# Fitting a nanobody to a Rhodobacterales ferredoxin

This site on a Rhodobacterales ferredoxin posed a mixed chemical problem. Its strands and helices displayed aromatic and aliphatic side chains among charged, mostly acidic ones, so a binder had to cover greasy surface without stranding polar groups away from water. Everything said here about structures and binding comes from computed predictions, not measurements.

Target sequence: MFIIITDKPGEYSSELDANVQPVESWKYIFYGKQQATFTIGEVTSEDARIKIIDAQDASCVNSVPSKFFGDFSDIEAARAEINELIHFSDIDARLEKV

Starting nanobody (VHH): QVQLVESGGGLVQAGGSLRLSCAASRRGGRIYIMAWFRQAPGKEREFVAKINLWNGYATYGDSVKGRFTISRDNAEYLVYLQMDSLKPEDTAVYYCAADHDFFAGESEEAYDYWGQGTQVTVSS

Here is the predicted structure of the unmutated complex.
């Protein structure tokens, strides 16, 4: 089972627990500026949680169950969802594999 | 089509508290961002708060930061706005908004779906 984790520079970052194995990551570039990083992770336990950490105040942490980040049966389904999450109406929007 | 219904508005004394709710219907696709805006008489609509339903990350307008808290219950596409330490200048119609764009920002143009609004009046 796969999930999608997001980091947004200047706003928040995501911290994986041991029950999520990162598989691949993609930078979302919009008009030459990175808007986000998407990481596809493989969940190895239903108890997996993701910590969302505020970029301006690292003591502000929100622990979120992994089920809120998707339930993708294969990596191709997760990749397709990343494309749905980004804005494609503009010619200067792209994904760069990390 | 996504439909939004606000509730919880009313009259409250300055220094008091009020909790608004907004429920979104599930029709029309996945909602990623829900937000509150407000409009006082004779003023432009002002951003109050937004929350990402995917990861729970919330941001606030400068005038309400530290006094208002947005929260969510994803089981029902339901968000709350807890408003504490209310001031007369918080008097406005409060609007719930929602959008499919994971990166919807703080401008009203970023949101396709809007509720009818709920009146909040703070007496001095």
């Amino acid at each position: 089972m796969f999930i999608i984790i997001t980091d947004k520079p200047g706003e928040y970052s995501s911290e994986l627990d041991a029950n999520v194995q990162p598989v691949e990551s993609w930078k979302y570039i919009f008009y030459g500026k990175q808007q986000a990083t998407f990481t596809i992770g493989e969940v190895t336990s239903e108890d997996a949680r993701i910590k969302i950490i505020d970029a301006q105040d690292a003591s502000c942490v929100n622990s979120v169950p992994s089920k809120f980040f998707g339930d993708f049966s294969d990596i191709e389904a997760a990749r397709a969802e990343i494309n749905e999450l980004i804005h494609f109406s503009d010619i200067d929007a792209r994904l760069e594999k990390v | 089509q996504v439909q939004l219904v606000e509730s919880g508005g009313g009259l409250v004394q300055a220094g008091g508290s009020l909790r608004l709710s907004c429920a979104a219907s599930r029709r029309g696709g996945r909602i990623y961002i829900m937000a509150w805006f407000r409009q006082a008489p004779g003023k432009e609509r002002e951003f109050v708060a937004k929350i990402n339903l995917w990861n729970g990350y919330a941001t606030y307008g400068d005038s309400v930061k530290g006094r208002f808290t947005i929260s969510r219950d994803n089981a029902e596409y339901l968000v709350y706005l807890q408003m504490d330490s209310l001031k007369p200048e918080d008097t406005a119609v409060y609007y719930c908004a929602a959008d499919h764009d994971f990166f919807a920002g703080e401008s009203e143009e970023a949101y396709d779906y809007w509720g009818q609004g709920t009146q909040v009046t703070v007496s001095s």

Residues are numbered sequentially along each chain, without an antibody scheme. Every replacement was made in the binder, and each variant was compared with its parent sequence, the best design up to that point.

## W54D

In the binder's CDR2, W54 lay against target I4 and F69 and hydrogen-bonded to the I4 backbone. With aspartate there, predicted affinity fell, and the parent sequence stayed. The variant could not be placed reliably, probably because a small carboxylate offered neither the indole's surface nor its hydrogen-bond donor.

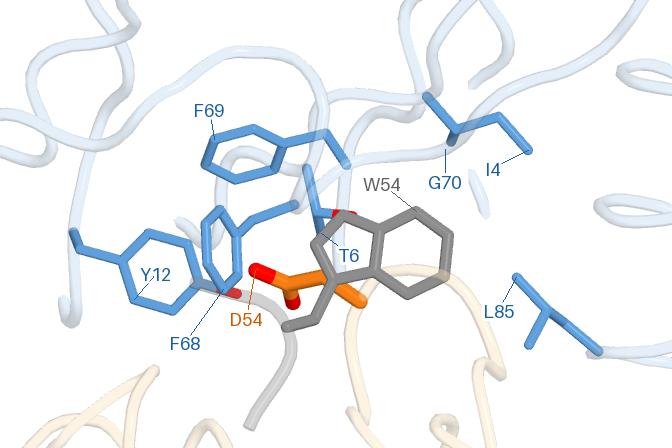
W54D near target I4 and F69, with the old side chain gray, the new one orange and target residues blue. The close-ups each come from a single predicted structure, whose polar contacts are dashed; the text follows the consensus of the predictions, so the two can differ.

## Y32M, G105P and D112K

Y32 in CDR1 hydrogen-bonded to target E81 and rested on L85, while G105 and D112 in CDR3 had no consistent partners. The modelled interface improved, and this variant became the parent sequence. M32 kept only the L85 contact. Elsewhere, binder K50 gained a salt bridge to target E11, and binder H100 and D101 settled against target F88. Proline may have reshaped CDR3, but no replacement was tested alone.

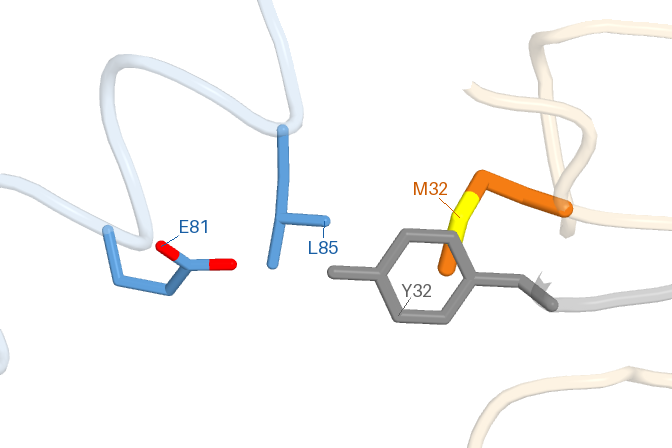
Y32M beside target E81 and L85.

## D101L

Leucine replaced binder D101, which leaned on target F88. The predicted loss was large, and the variant, lacking a dependable binding mode, was dropped. Despite its aromatic neighbor, this position seemed to need a polar side chain.

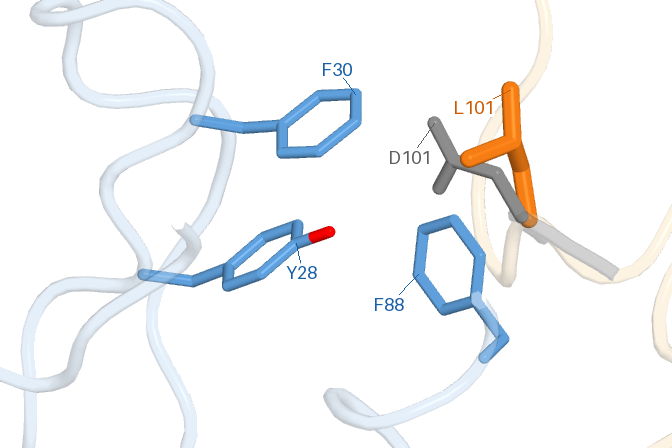
D101L laid onto the parent's pose, near target Y28, F30 and F88.

## F103H

F103 in CDR3 nestled among target T6, K8, Y28, A36 and F38, with a backbone hydrogen bond to K8. Histidine made the modelled interaction much weaker and was not kept. No convincing complex emerged, suggesting that a smaller, more polar ring suited this largely nonpolar pocket poorly.

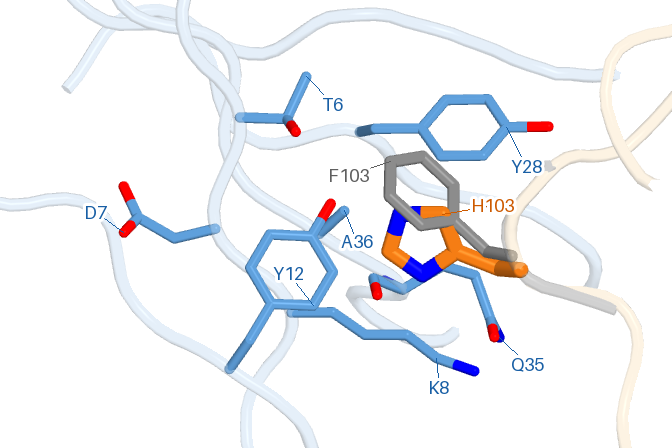
F103H laid onto the parent's pose, among target T6, K8, Y28 and A36.

## D101N

Binder D101, against target F88, was exchanged for its neutral amide. Predicted affinity was essentially unchanged, so the parent sequence stayed. N101 only grazed target Y28, F30, Y31, S89 and I91, and binder E106 came near the like-charged target E11. The charge at 101 appeared dispensable.

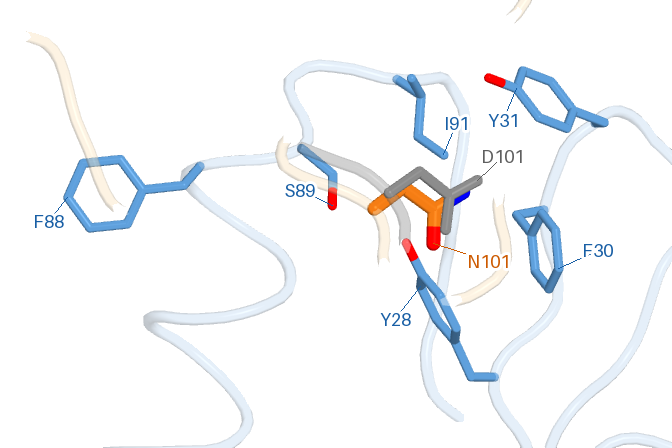
D101N with target Y28, F30, Y31, F88, S89 and I91.

## N55I, Y57H and E106D

Binder N55 hydrogen-bonded to target Y12 and touched Y12 and F69. Binder Y57 covered target E11, Y12, I52 and D54, hydrogen-bonding to D54 and the E11 backbone, while binder E106 had no stable contact. Predicted affinity fell sharply, and the variant was discarded. Its placement was uncertain, plausibly because two neighbors of target Y12 changed at once.

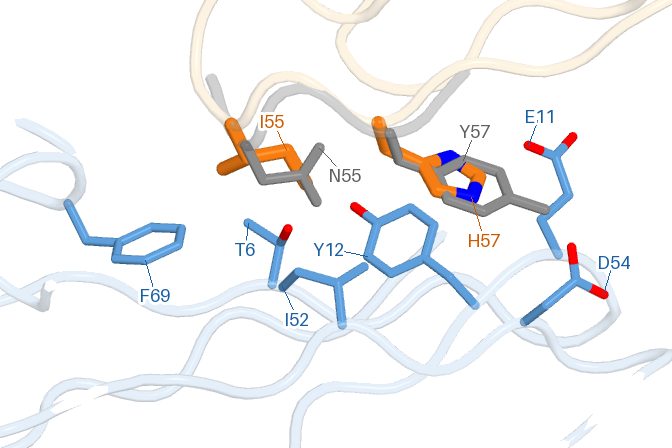
Y57H and N55I laid onto the parent's pose, near target E11, Y12, D54 and F69.

## N52L and F103Y

Binder N52 brushed target Y12, and binder F103 occupied the pocket by target Y28, A36 and F38. The modelled interface deteriorated severely, leaving no trustworthy arrangement, and neither replacement was retained. The added hydroxyl may have been hard to bury, though the leucine could also have been responsible.

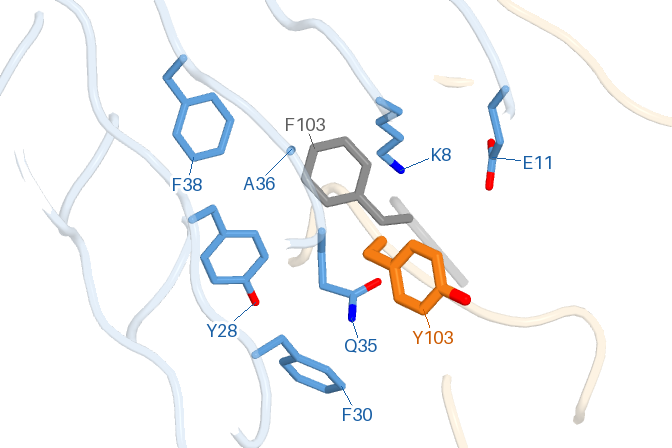
F103Y among target K8, Y28, A36 and F38.

## K50P, N52S and F102Y

Binder K50 paired with target E11 near the like-charged K8, binder N52 skimmed target Y12, and binder F102 contacted target T6, F38 and L85. A large predicted loss followed, and the parent sequence stood. No binding mode was well defined. Proline could have distorted its strand, but its effect was not separated from the others.

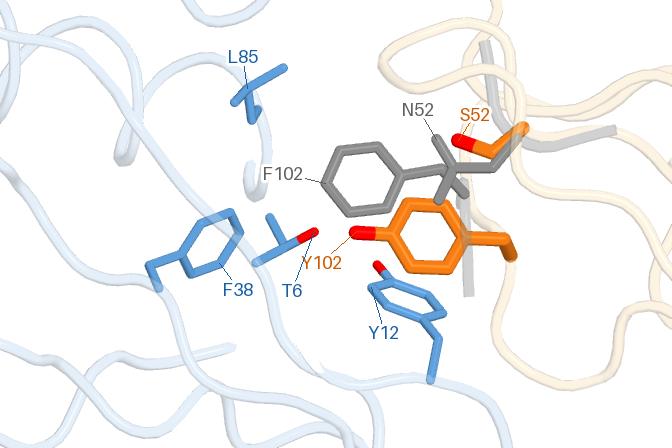
F102Y and N52S laid onto the parent's pose, near target T6, Y12, F38 and L85.

## K50R, Y57F and T59V

All three original residues met target E11: K50 through a salt bridge, Y57 through packing and a hydrogen bond, and T59 only faintly. Predicted affinity held about level, and the variant was not adopted. R50 kept the bridge, V59 rested against E11, and F57 preserved the ring contacts without either hydrogen bond. CDR3 lost its packing with target F88 and its hydrogen bond to K8, and binder F103 left target T6. The tyrosine hydroxyl seemed nonessential, although gains may have offset losses.

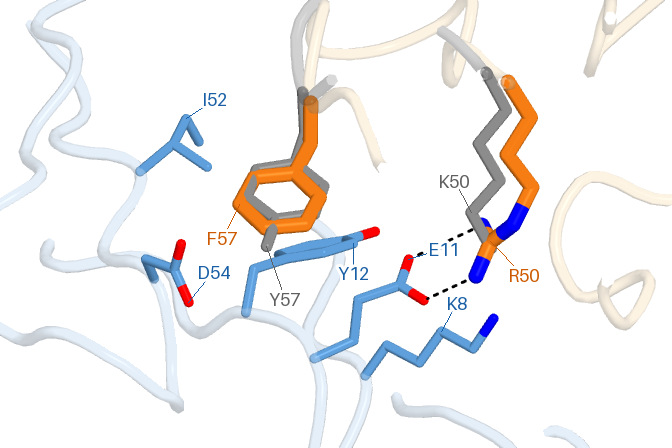
Y57F and K50R with target K8, E11, Y12, I52 and D54.

## F103I

Isoleucine took the place of binder F103 in the pocket lined by target Y28, A36 and F38. Predicted affinity decreased steeply, so phenylalanine stayed. The complex was no longer reliably modelled, implying that hydrophobicity without the flat ring was insufficient.

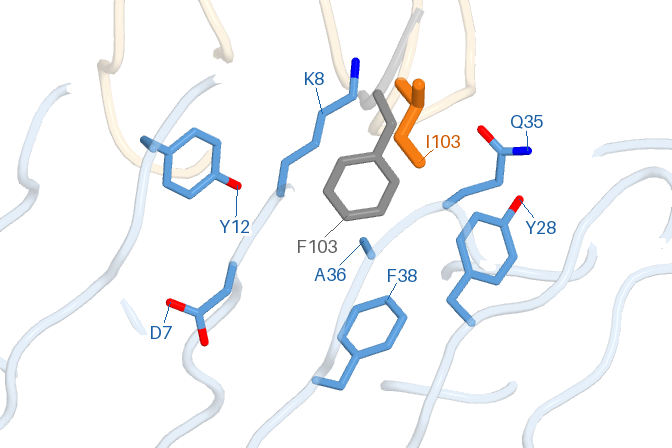
F103I laid onto the parent's pose, near target K8, Y28, A36 and F38.

## F102Y

This replacement added a hydroxyl to binder F102, which touched target T6, F38 and L85. The modelled interaction became far weaker, and the variant was set aside without a credible placement. The hydroxyl probably crowded this spot or was buried unpaired, which could also account for the earlier loss involving F102Y.

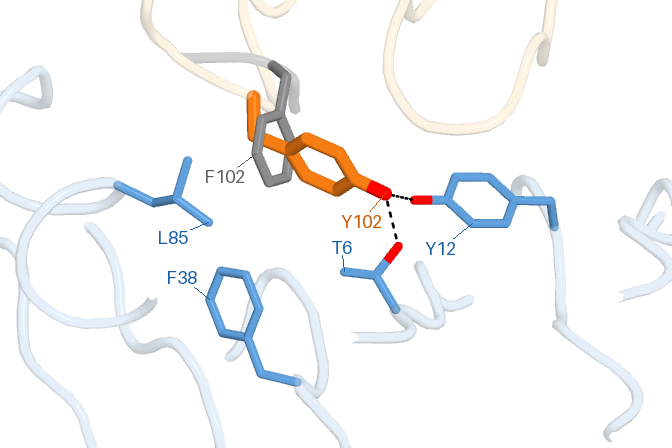
F102Y beside target T6, Y12, F38 and L85.

## N55L

Binder N55, hydrogen-bonded to target Y12 and adjoining F69, became leucine. The result was a large predicted loss, and asparagine remained. No secure pose was found, perhaps because leucine, though similar in shape, could not reproduce the amide's hydrogen bond.

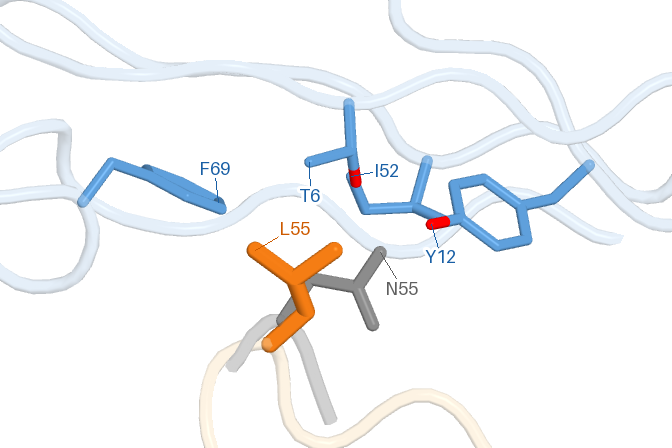
N55L laid onto the parent's pose, near target Y12, I52 and F69.

## F102L

Leucine replaced the ring of binder F102 against target T6, F38 and L85. Predicted affinity rose, making this the parent sequence. L102 made only glancing contact with T6, so the contacts did not explain the gain. A smaller side chain may have eased crowding, consistent with the loss on tyrosine.

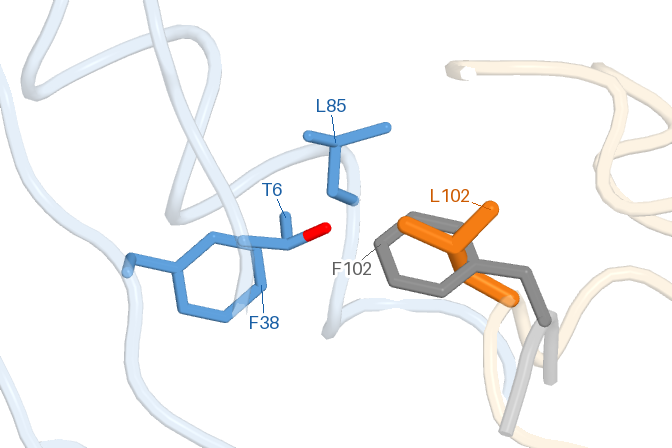
F102L beside target T6, F38 and L85.

## Y57E and D101H

Binder Y57 lay over target E11, Y12 and I52 and hydrogen-bonded to D54, while binder D101 touched target F88. The modelled interface deteriorated greatly, and the pair was rejected. The binding geometry became uncertain. Glutamate would likely have been repelled by the two target acids, although histidine may have contributed.

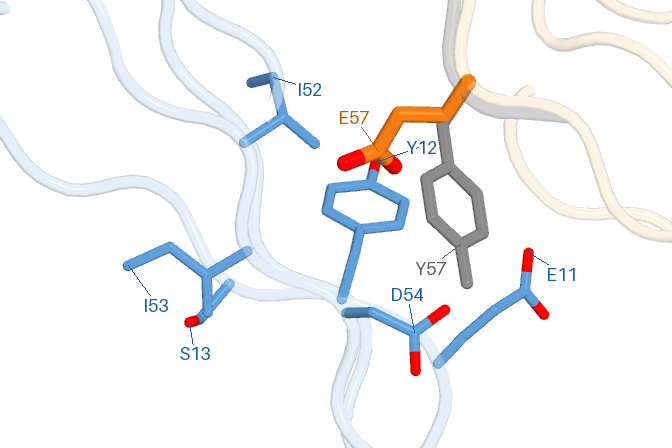
Y57E laid onto the parent's pose, near target E11, Y12, I52 and D54.

## N55P and Y57H

Binder N55 and Y57 both contacted target Y12. With proline and histidine there, predicted affinity dropped steeply, and the parent sequence was kept. The variant found no clear docking position. Proline may have bent CDR2 while removing a hydrogen bond, and the share due to Y57H, never tested alone, stayed unknown.

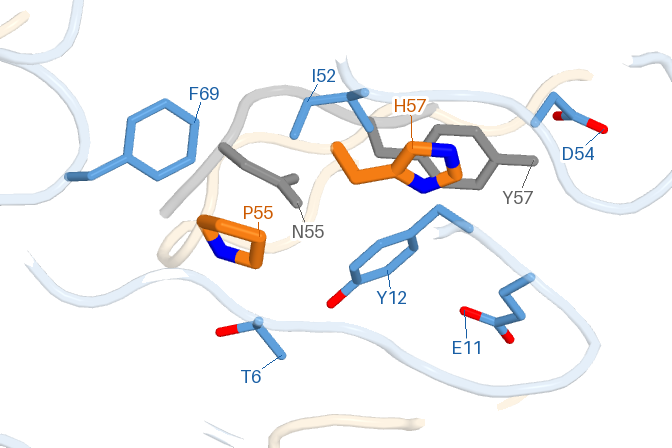
Y57H and N55P with target E11, Y12, D54 and F69.

## G28S and D101N

G28 in CDR1 had no regular partner, and binder D101 rested on target F88. Predicted affinity increased, and both replacements entered the parent sequence. S28 still made no lasting contact, whereas N101 lay against target I91. Binder R30 reached target F88, binder H100 gained a backbone hydrogen bond to target S89, and binder F103 met target F30 while losing its hydrogen bond to K8. Binder K50 no longer sat near target K8. Because D101N alone had been neutral, the gain may have depended on S28 or the L102 background.

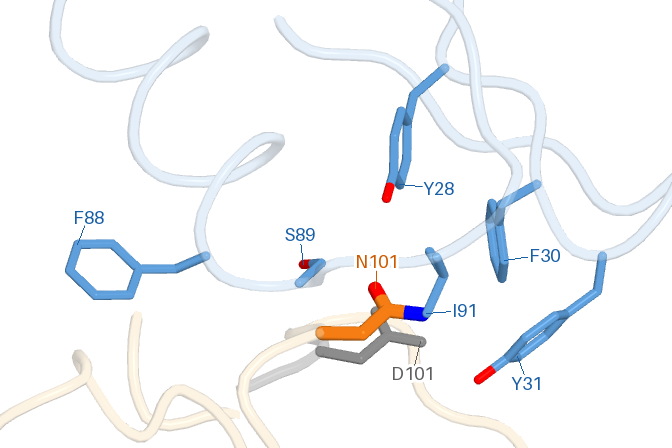
D101N among target F30, F88, S89 and I91.

## G29R and F103P

Binder G29 lightly touched target F88, and binder F103 filled its pocket, which now included target F30. The modelled interaction got much weaker, with no reliable orientation, and the variant was abandoned. Losing the ring was the likelier cause, given the other replacements at 103, but arginine was not tested separately.

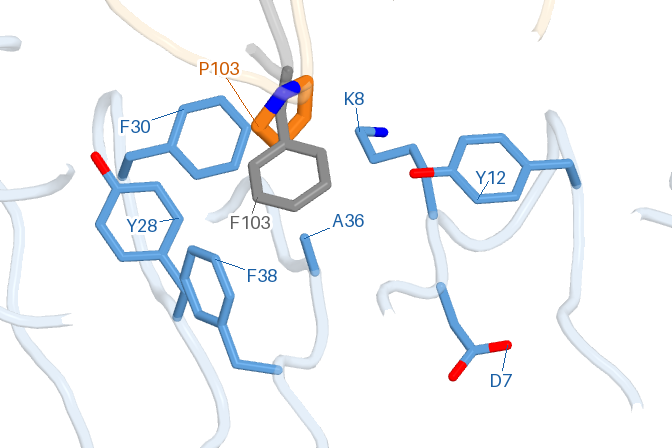
F103P laid onto the parent's pose, among target Y28, F30, A36 and F38.

## N55I, Y57F and N101D

Binder N55 and Y57 supplied hydrogen bonds to target Y12, E11 and D54, and binder N101 touched target I91. Predicted affinity decreased, leaving the parent sequence in place. I55 and F57 still contacted target Y12, but those hydrogen bonds disappeared. D101 hydrogen-bonded to target Y28 and touched I86. Binder W54 and L102 gained contacts with target L85, while packing with target I4 and F88 was lost. The new contacts apparently did not compensate, though no single replacement could be blamed.

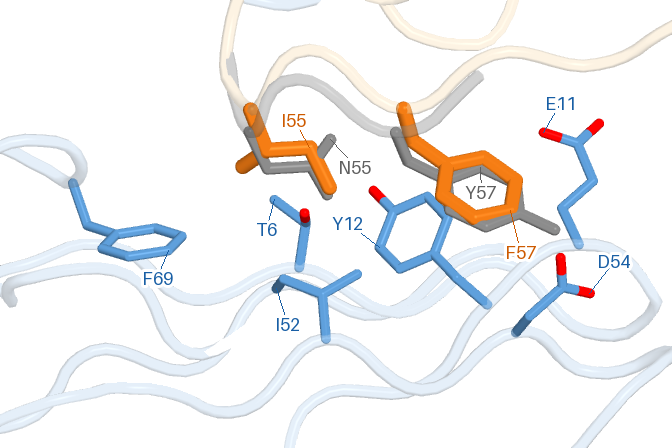
Y57F and N55I with target E11, Y12, I52, D54 and F69.

## The design with G28S, Y32M, D101N, F102L, G105P and D112K

The best design carried these six replacements. It showed a large predicted gain over the start, and its interface was modelled with confidence.

Final sequence: QVQLVESGGGLVQAGGSLRLSCAASRRSGRIMIMAWFRQAPGKEREFVAKINLWNGYATYGDSVKGRFTISRDNAEYLVYLQMDSLKPEDTAVYYCAADHNLFAPESEEAYKYWGQGTQVTVSS

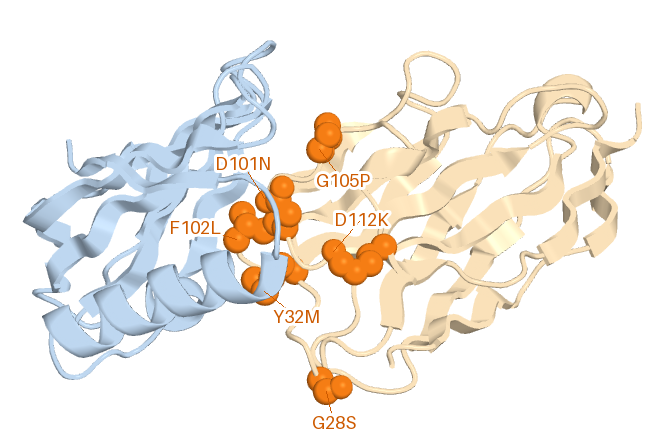
The whole final complex, with the target pale blue, the binder pale orange and side chains that differ from the start as orange spheres.

## What this target wants from a binder

The predictions favored two aromatic anchors on the binder: W54 against target I4 and F69, and F103 among target T6, K8, Y28, F30, A36 and F38. Around target Y12, they favored a hydrogen-bonding asparagine at binder position 55 and a six-membered aromatic ring at 57, with tyrosine retained. Positive side chains at binder positions 30 and 50 complemented the target's acids, the former pairing with E81 and E84 and the latter with E11.

Toward target L85, F88 and I91, the favored binder placed M32, H100 and a small polar residue at 101. At binder position 102, leucine was preferred to phenylalanine.

The predictions argued against replacing binder F103, and against aspartate at 54, leucine at 55 or 101, and tyrosine at 102. Histidine and glutamate at 57 also looked unfavorable, although they appeared only alongside other replacements.